# Editing a minibinder against a TIM barrel domain protein

The target is a xylose isomerase-like TIM barrel domain-containing protein from Lachnospiraceae, and the sequence may be just one of its domains.

Target sequence: MGITICIENLYDSVGGHLVEGPCCNARKASERMDQFNERYRAEVLGFCFDTGHANIAGIDFERFITTLGSRLKVLHIHDNDGVSDLHQIPFTFTKTRENLSSTDWDGFVRGLKKIRFDGVLSFETAPVLTAFPEEMKEQVLRFIAEIGEYFCGY

Starting minibinder, 93 residues: MSENAGILVNLSEGNTLALLFRDKKGASLIFEFDLEKEELKILYASGFDEKSRKRALSVIRNDLIEFLKKRGKSEEEIKEIVDKVLDKLKKVI

The predicted pose of the binder on its target:
């Protein structure tokens, strides 16, 4: 059976604040996945890296991606302010905002390039539908796809 | 990038799923699915070869399943709807 199931880095909530959750240690996750996959002699488990959860947890994107290597199969891509799980379009929280964490998209791209990522870039930006007029929906879909092409190095 | 790499953009609101698939070889698909009416509207489809078709159907299947689960569909309903949608997509990609 060629079925791969992905585990994902998550966030948690403590006292109303979003913090690091399960699977935010790439080395430990990799070791567990290797043990499981070796037992079954197949790639049963893979990893899904969520950029929004990672930004909230303060994860070093390049190091995390590089450590996962070929175990990384899917990307869940969205942006936020480092505090809330906002699911916004990448680049909407820039380094030019005072007192706000910006998502390390440069580190993201460097990591993907280093491992020659060949999986799925899946954008999780559903709130965008309420932000734009219905008439612009197709244009928004196409623009987000162009961001994906930028990340892939198209 | 391998020939299996792909970009998936999923926008959903209420009972509507709007989805774009694109890969490095130039395959592109944009569709909307209305769950209430169970209607598929294909906005654009071009550039698919056998590998692009297989990848697209695989990743779209997963997104459809998740979309339907979030809206409380049973496993039997999900299989029926997903199979119908993918069969229609196969005709244009």
């Amino acid at each position: 059976m060629g079925i791969t199931i992905c585990i994902e880095n998550l966030y948690d909530s403590v006292g109303g604040h979003l913090v690091e959750g399960p699977c935010c240690n790439a080395r430990k996750a990799s070791e567990r996945m290797d043990q499981f996959n070796e037992r079954y002699r197949a790639e049963v488990l893979g990893f899904c890296f969520d950029t929004g959860h990672a930004n909230i947890a303060g994860i070093d994107f390049e190091r995390f991606i590089t450590t996962l290597g070929s175990r990384l199969k899917v990307l869940h891509i969205h942006d936020n302010d480092g505090v809330s799980d906002l699911h916004q379009i990448p680049f909407t929280f820039t380094k030019t905002r005072e007192n706000l964490s910006s998502t390390d998209w440069d580190g993201f791209v460097r990591g993907l390039k280093k491992i020659r990522f060949d999986g799925v870039l899946s954008f999780e930006t559903a709130p965008v539908l309420t932000a734009f007029p219905e008439e612009m929906k197709e244009q928004v879909l196409r623009f987000i796809a162009e961001i994906g092409e930028y990340f892939c190095g198209y | 990038m391998s020939e299996n790499a792909g970009i998936l953009v999923n926008l959903s609101e209420g009972n509507t799923l709007a989805l774009l698939f694109r890969d490095k070889k130039g395959a592109s698909l944009i569709f909307e699915f209305d769950l209430e009416k169970e209607e598929l509207k294909i906005l654009y489809a071009s550039g698919f070869d056998e590998k692009s078709r297989k990848r697209a159907l695989s990743v779209i299947r997963n997104d459809l399943i998740e979309f339907l689960k979030k809206r409380g569909k049973s496993e039997e309903e999900i299989k029926e709807i997903v199979d119908k949608v993918l069969d229609k997509l196969k005709k244009v990609i």

The site takes in the target's strand from V120 to F123, the loop before it, and a neighbouring helix leading to the last residue, Y154. Residues numbered above 100 here are the target's, and the others are the binder's. All structures and binding effects below come from prediction, not measurement.

## The first strand and its surroundings

Q: Round 1 edits G to L at position 6, where the binder's first strand makes backbone hydrogen bonds with the target's G119 and L121. Would I regret ordering it?

A: No, predicted binding improves, and this becomes the current lead. L6 keeps those bonds and rests against V120, which also gains binder L8 as a neighbour while losing V59. Leucine probably helps by covering a nonpolar surface and favouring a strand more than flexible glycine does.

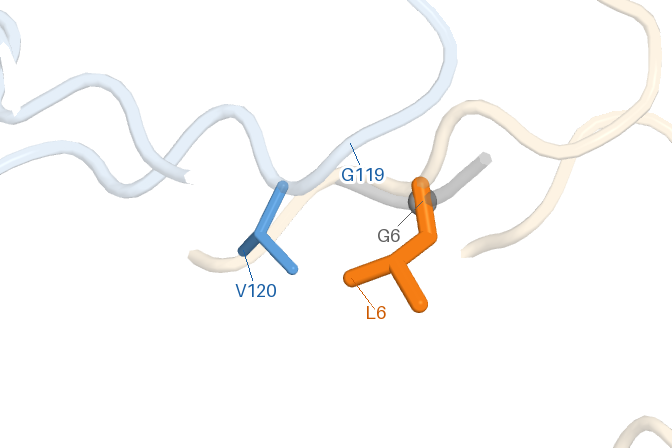
G to L at position 6 beside target G119 and V120, with the old side chain gray, the new one orange and target residues blue. Only one of the repeated predictions is pictured each time, with dashes for its possible hydrogen bonds; the description keeps to bonds found in a majority of the models.

Q: Round 2 edits R to Y at position 22. This second-strand arginine forms a salt bridge with target E149, near the like charge of R142. How does the interaction change?

A: It is greatly diminished in the prediction. Y22 hydrogen-bonds to E149 and leans on Y154, but cannot form a salt bridge. The charge pair apparently matters more than any repulsion from R142.

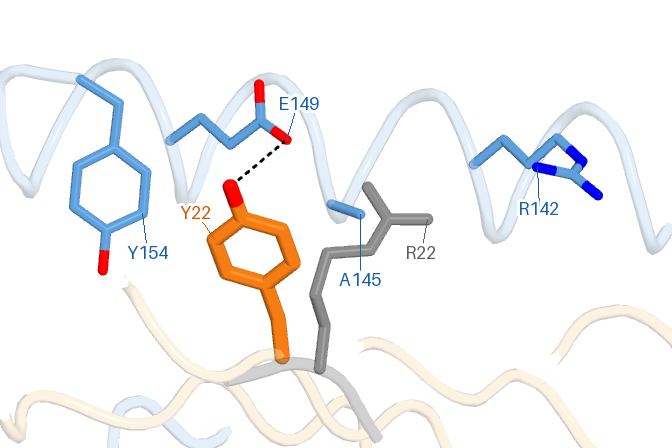
R to Y at position 22, with target R142, A145, E149 and Y154.

Q: Round 3 edits N to K at position 4, a loop residue that only grazes target D118 and G119. Does the binder become less sticky?

A: No, it is predicted to be about equally sticky, so the edit is set aside. K4 stays peripheral and finds no salt bridge with D118. Binder M1 loses its hold on L112, F117 and C152 at no evident cost.

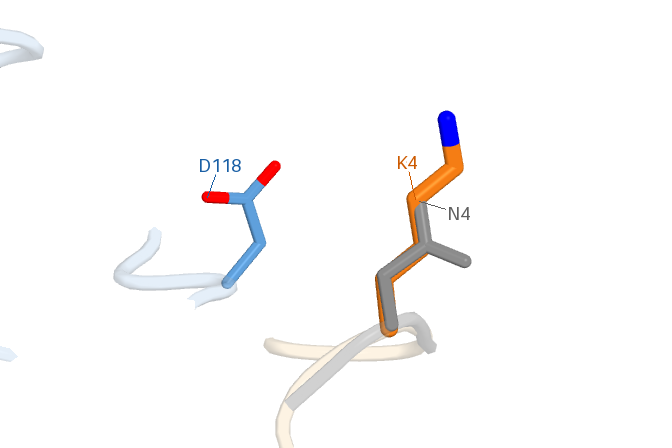
N to K at position 4, near target D118.

Q: Round 4 edits N to G at position 10, whose backbone hydrogen-bonds with target F123. Does that favour binding or disfavour it?

A: Neither, the prediction suggests, and N10 stays. The binder shifts, leaving G10 just brushing A126 and L129. M1 lets go while binder N4 gains hydrogen bonds to F117 and D118, perhaps offsetting the losses.

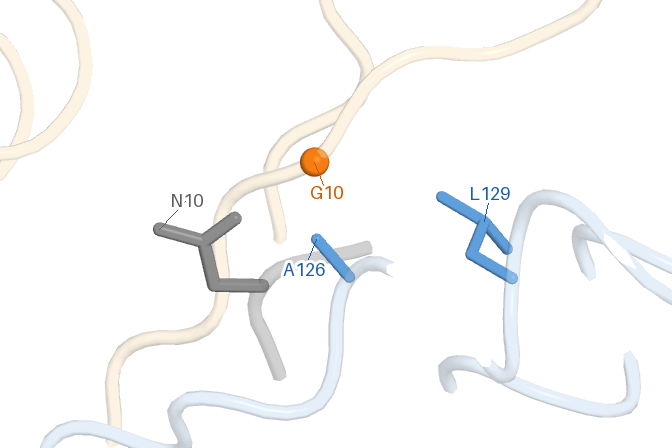
N to G at position 10 near target A126 and L129, with the old binder laid onto the new pose.

Q: Round 5 edits Y to N at position 44, in the fourth strand, which only skims target R142. What is expected relative to the current lead?

A: Binding is likely comparable, and Y44 stays. Asparagine is just as marginal a neighbour of R142, so the ring seems to contribute little here.

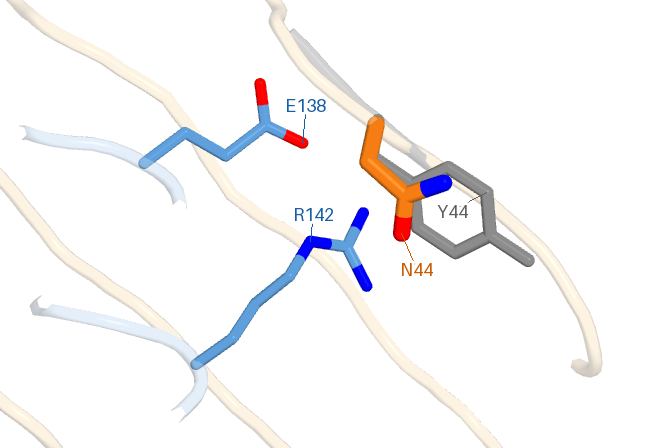
Y to N at position 44, with target E138 and R142.

## The target's helix, tail and strand edge

Q: Round 6 edits L to I at position 20, where the second strand lies against target L141, R142 and A145. Is that an order I'd regret?

A: Probably, as predicted binding gets worse. I20 retains L141 and A145 but loses R142, and binder L8 and V9 also shed contacts. Isoleucine branches close to the backbone, which may keep the sheet from settling against the helix.

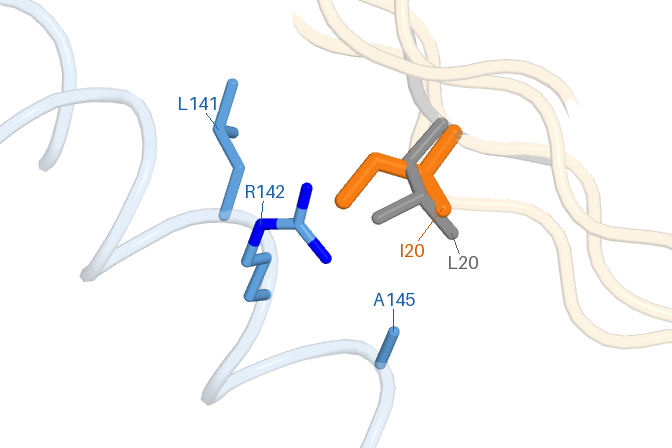
L to I at position 20, facing target L141, R142 and A145.

Q: Round 7 edits K to S at position 24, a loop residue resting on target Y154. What happens to the interaction?

A: The modelled interaction is enhanced, and the edit joins L6 in the current lead. S24 also touches Y154, so the contacts don't explain the gain. A short, uncharged side chain may simply suit this loop better.

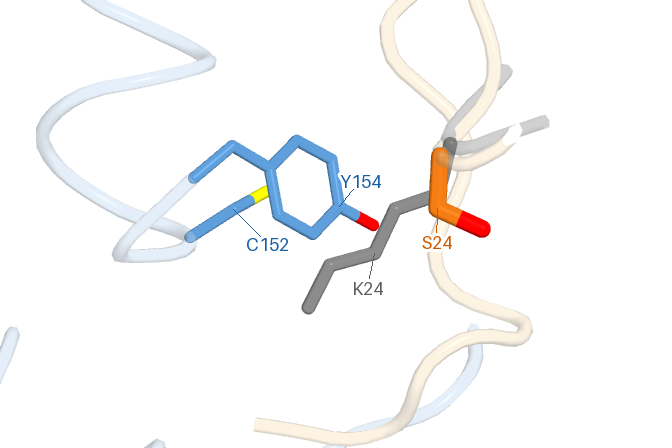
K to S at position 24, with target C152 and Y154.

Q: Round 8 edits L to K at position 6, where leucine covers target V120 and bonds through its backbone to G119 and L121. Is the variant less sticky?

A: Yes, by prediction, so L6 stays. K6 keeps the strand pairing but trades V120 for contact with G119 and a hydrogen bond to the backbone of D118. A charged side chain seems a poor substitute beside nonpolar valine.

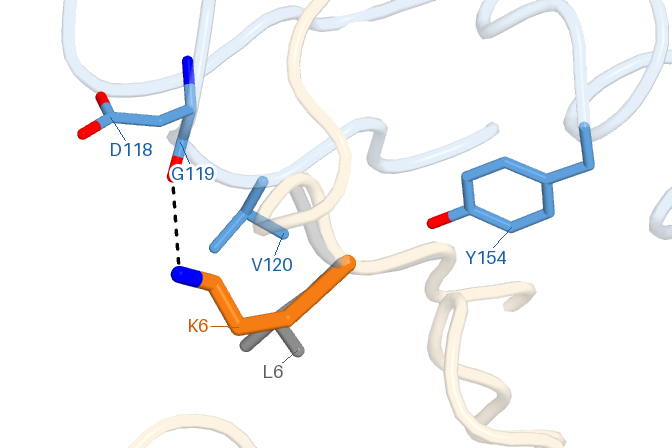
L to K at position 6, with target D118, G119, V120 and Y154.

Q: Round 9 edits L to A at position 20, which contacts target L141, R142 and A145. Is binding favoured or disfavoured?

A: It is predicted to be favoured, and A20 enters the current lead. Alanine touches only L141, but binder A18 and I30 now reach L141 too, and R22 meets A145, although L6 slips off V120. A small residue probably lets its neighbours approach the helix in a way neither leucine nor isoleucine allows.

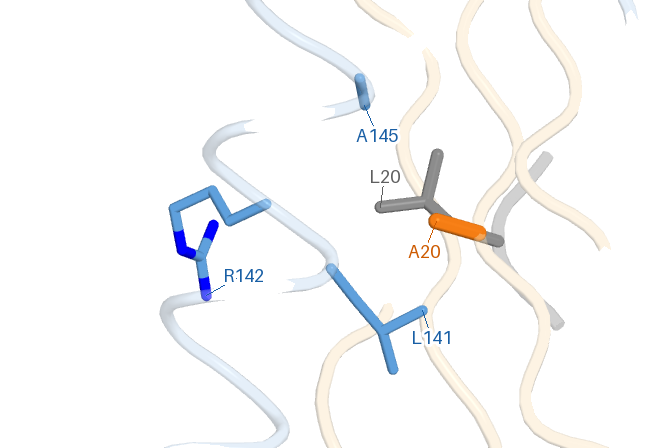
L to A at position 20, opposite target L141, R142 and A145.

## The binder's amino-terminal segment

Q: Round 10 edits M to K at position 1, which nestles among target L112, F117 and C152. How should it compare with the current lead?

A: Binding is likely impaired. K1 leaves that nonpolar patch for G153, and binder S2 rearranges its hydrogen bonds and loses D118. Since M1 lets go harmlessly in rounds 3 and 4, the added charge or the disturbance of S2 may be the real cost.

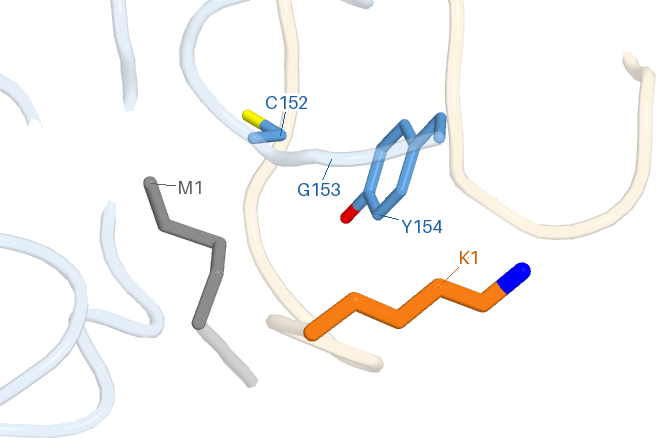
M to K at position 1 near target C152, G153 and Y154, with the old binder laid onto the new pose.

Q: Round 11 edits L to V at position 6, now engaged only through backbone bonds to target G119 and L121. Would ordering it be a regret?

A: Not really, since predicted binding is about unchanged, and L6 stays. V6 preserves the pairing and touches V120, while binder A5, I7 and L8 pick up contacts. Valine is nonpolar and suits strands, so it plausibly does the same job.

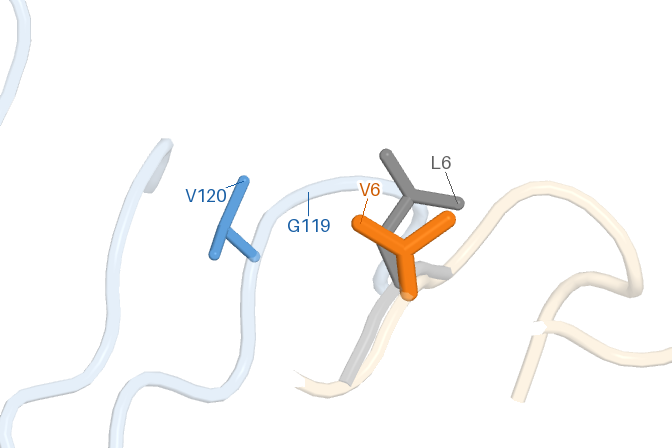
L to V at position 6, beside target G119 and V120.

Q: Round 12 edits I to T at position 7, a first-strand residue lodged against target A145, G148, E149, C152 and Y154. How is the interaction altered?

A: The prediction has it sharply diminished. T7 touches F123, A145 and G148 and hydrogen-bonds to Y154, but loses E149 and C152, while binder M1 and S2 come away from F117. A smaller, polar residue probably underfills this largely nonpolar pocket.

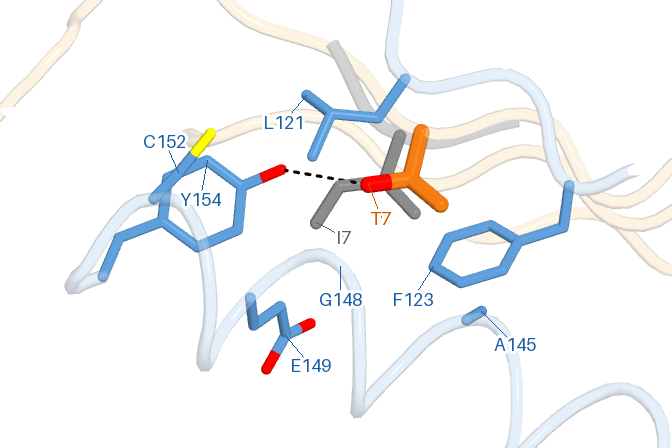
T replacing I at position 7, among target L121, F123, A145, G148, E149, C152 and Y154.

Q: Round 13 edits S to Q at position 2, which touches target D118 and hydrogen-bonds through its backbone to F117 and Y154. Does stickiness drop?

A: Yes, the binder is computed to be less sticky. Q2 keeps the Y154 bond but merely rests on F117, losing both that backbone bond and D118, and binder M1 leaves F117. The longer side chain may not fit the arrangement serine permits.

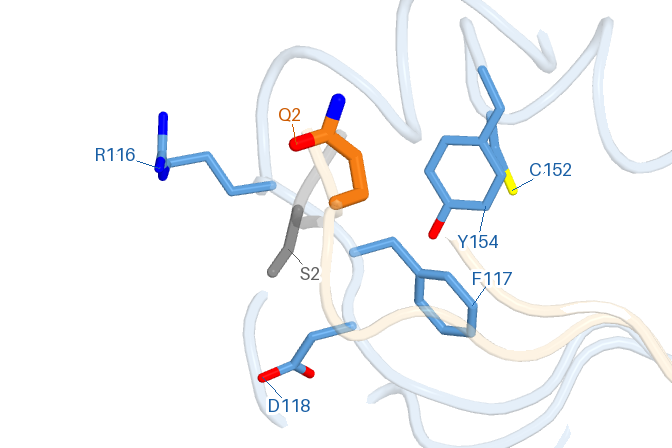
S to Q at position 2, with target R116, F117, D118, C152 and Y154.

Q: Round 14 edits E to K at position 3, a loop residue in faint contact with target Y154. Does the charge reversal help or hinder binding?

A: Neither, it seems from the prediction, and E3 stays. K3 is equally remote, suggesting that this side chain mostly faces solvent.

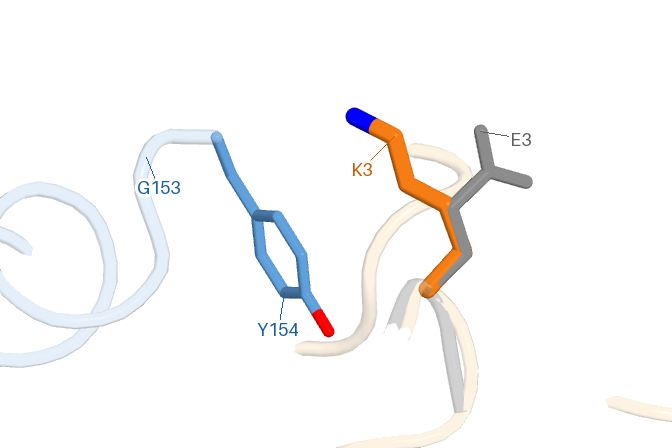
E to K at position 3, near target G153 and Y154.

## The paired strands and flanking loops

Q: Round 15 edits L to H at position 6, whose backbone pairs with target G119 and L121. What is the outlook against the current lead?

A: Binding is expected to be impaired. H6 keeps the pairing and touches V120, and binder I7 and L8 gain contacts, but S2 loses its bond to Y154. Touching V120 is evidently not enough, and an aliphatic side chain seems to suit this spot better than a polar ring.

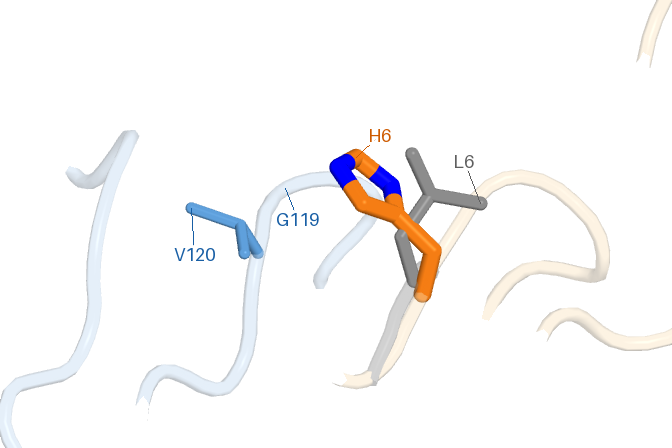
L to H at position 6, beside target G119 and V120.

Q: Round 16 edits L to F at position 8, which lies on target V120 and makes backbone bonds with L121 and F123. Might I regret this one?

A: Very probably, because predicted binding gets much worse. F8 retains the backbone bonds but loses V120, and binder A20 parts from L141. The rigid ring may be too bulky for this spot.

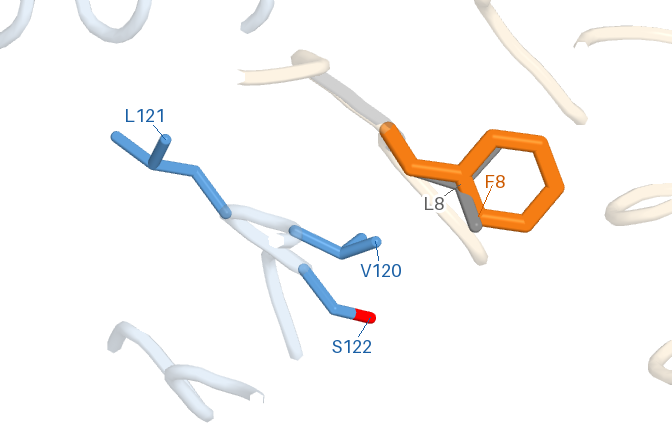
L to F at position 8, with target V120, L121 and S122.

Q: Round 17 edits D to K at position 23, a second-strand residue that hardly reaches target Y154. What does that do to the interaction?

A: It is predicted to weaken greatly. K23 has no lasting target contact. Binder L6 gains V120 and K25 meets Y154, but A5 and I7 lose Y154 and R22 loses A145. The effect looks indirect, perhaps because aspartate helps shape the following loop.

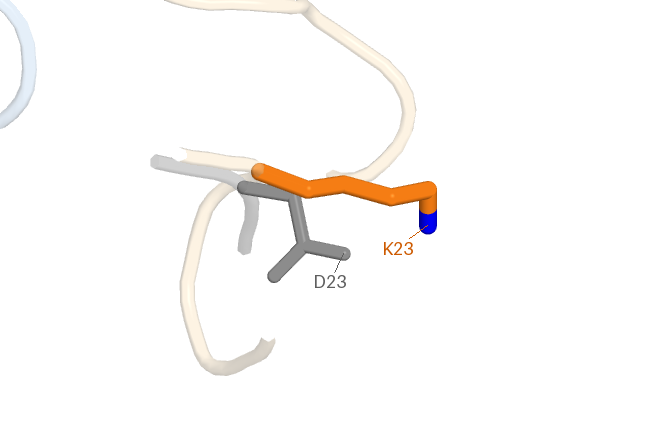
D to K at position 23, with no target residue close enough to be drawn.

Q: Round 18 edits N to Y at position 4, on the fringe of target D118, G119 and Y154. Does the binder lose stickiness?

A: Yes, a great deal in the prediction. Y4 still only brushes D118 and G119, and binder L6 regains V120, so the contacts offer little explanation. As lysine is tolerated here in round 3, the bulky ring may be what upsets the loop.

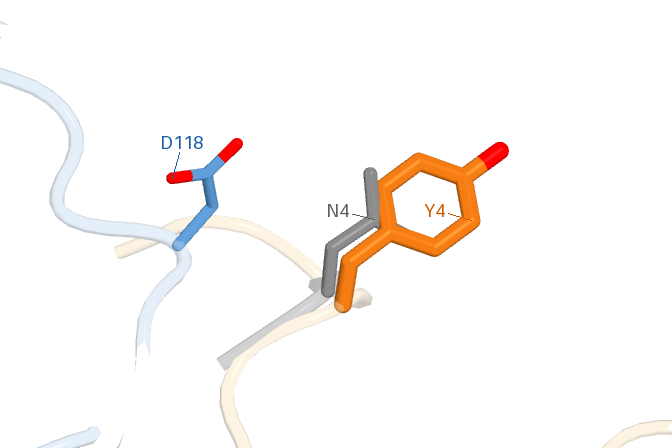
N to Y at position 4, near target D118.

## The whole interface

The best design overall carries G to L at position 6, K to S at position 24 and L to A at position 20. It is predicted to bind far better than the starting design, with a confidently modelled interface.

Final sequence: MSENALILVNLSEGNTLALAFRDSKGASLIFEFDLEKEELKILYASGFDEKSRKRALSVIRNDLIEFLKKRGKSEEEIKEIVDKVLDKLKKVI

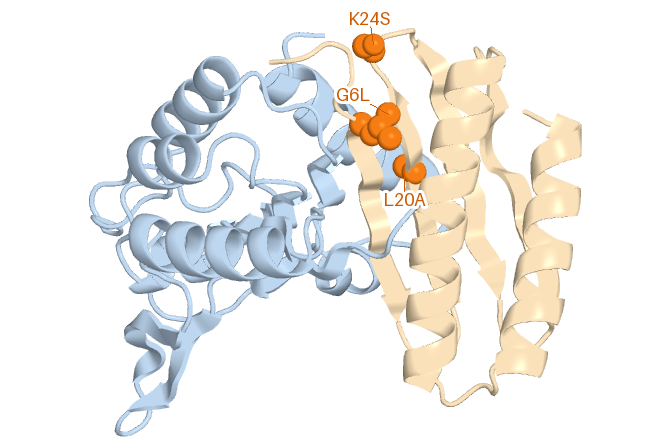
The final complex, with the target pale blue, the binder pale orange and side chains that differ from the start as orange spheres.

The predictions favour a binder strand that pairs, through positions 6, 8 and 10, with the target's G119, L121 and F123. They prefer leucine or valine at 6, isoleucine over threonine at 7, and leucine over phenylalanine at 8. Against the target's helix, binder V9 and L11 supply nonpolar contact, a small alanine at 20 appears to let the sheet sit close, and R22 pairs with E149. Around the target's loop and tail, the predictions favour M1, S2 and S24.

They disfavour lysine or histidine at 6, isoleucine at 20, lysine at 1 and loss of the salt bridge at 22. Positions 3, 10 and 44 tolerate the edits tried, but slight contact is no guarantee of freedom: lysine at 23 and tyrosine at 4 both carry large predicted costs.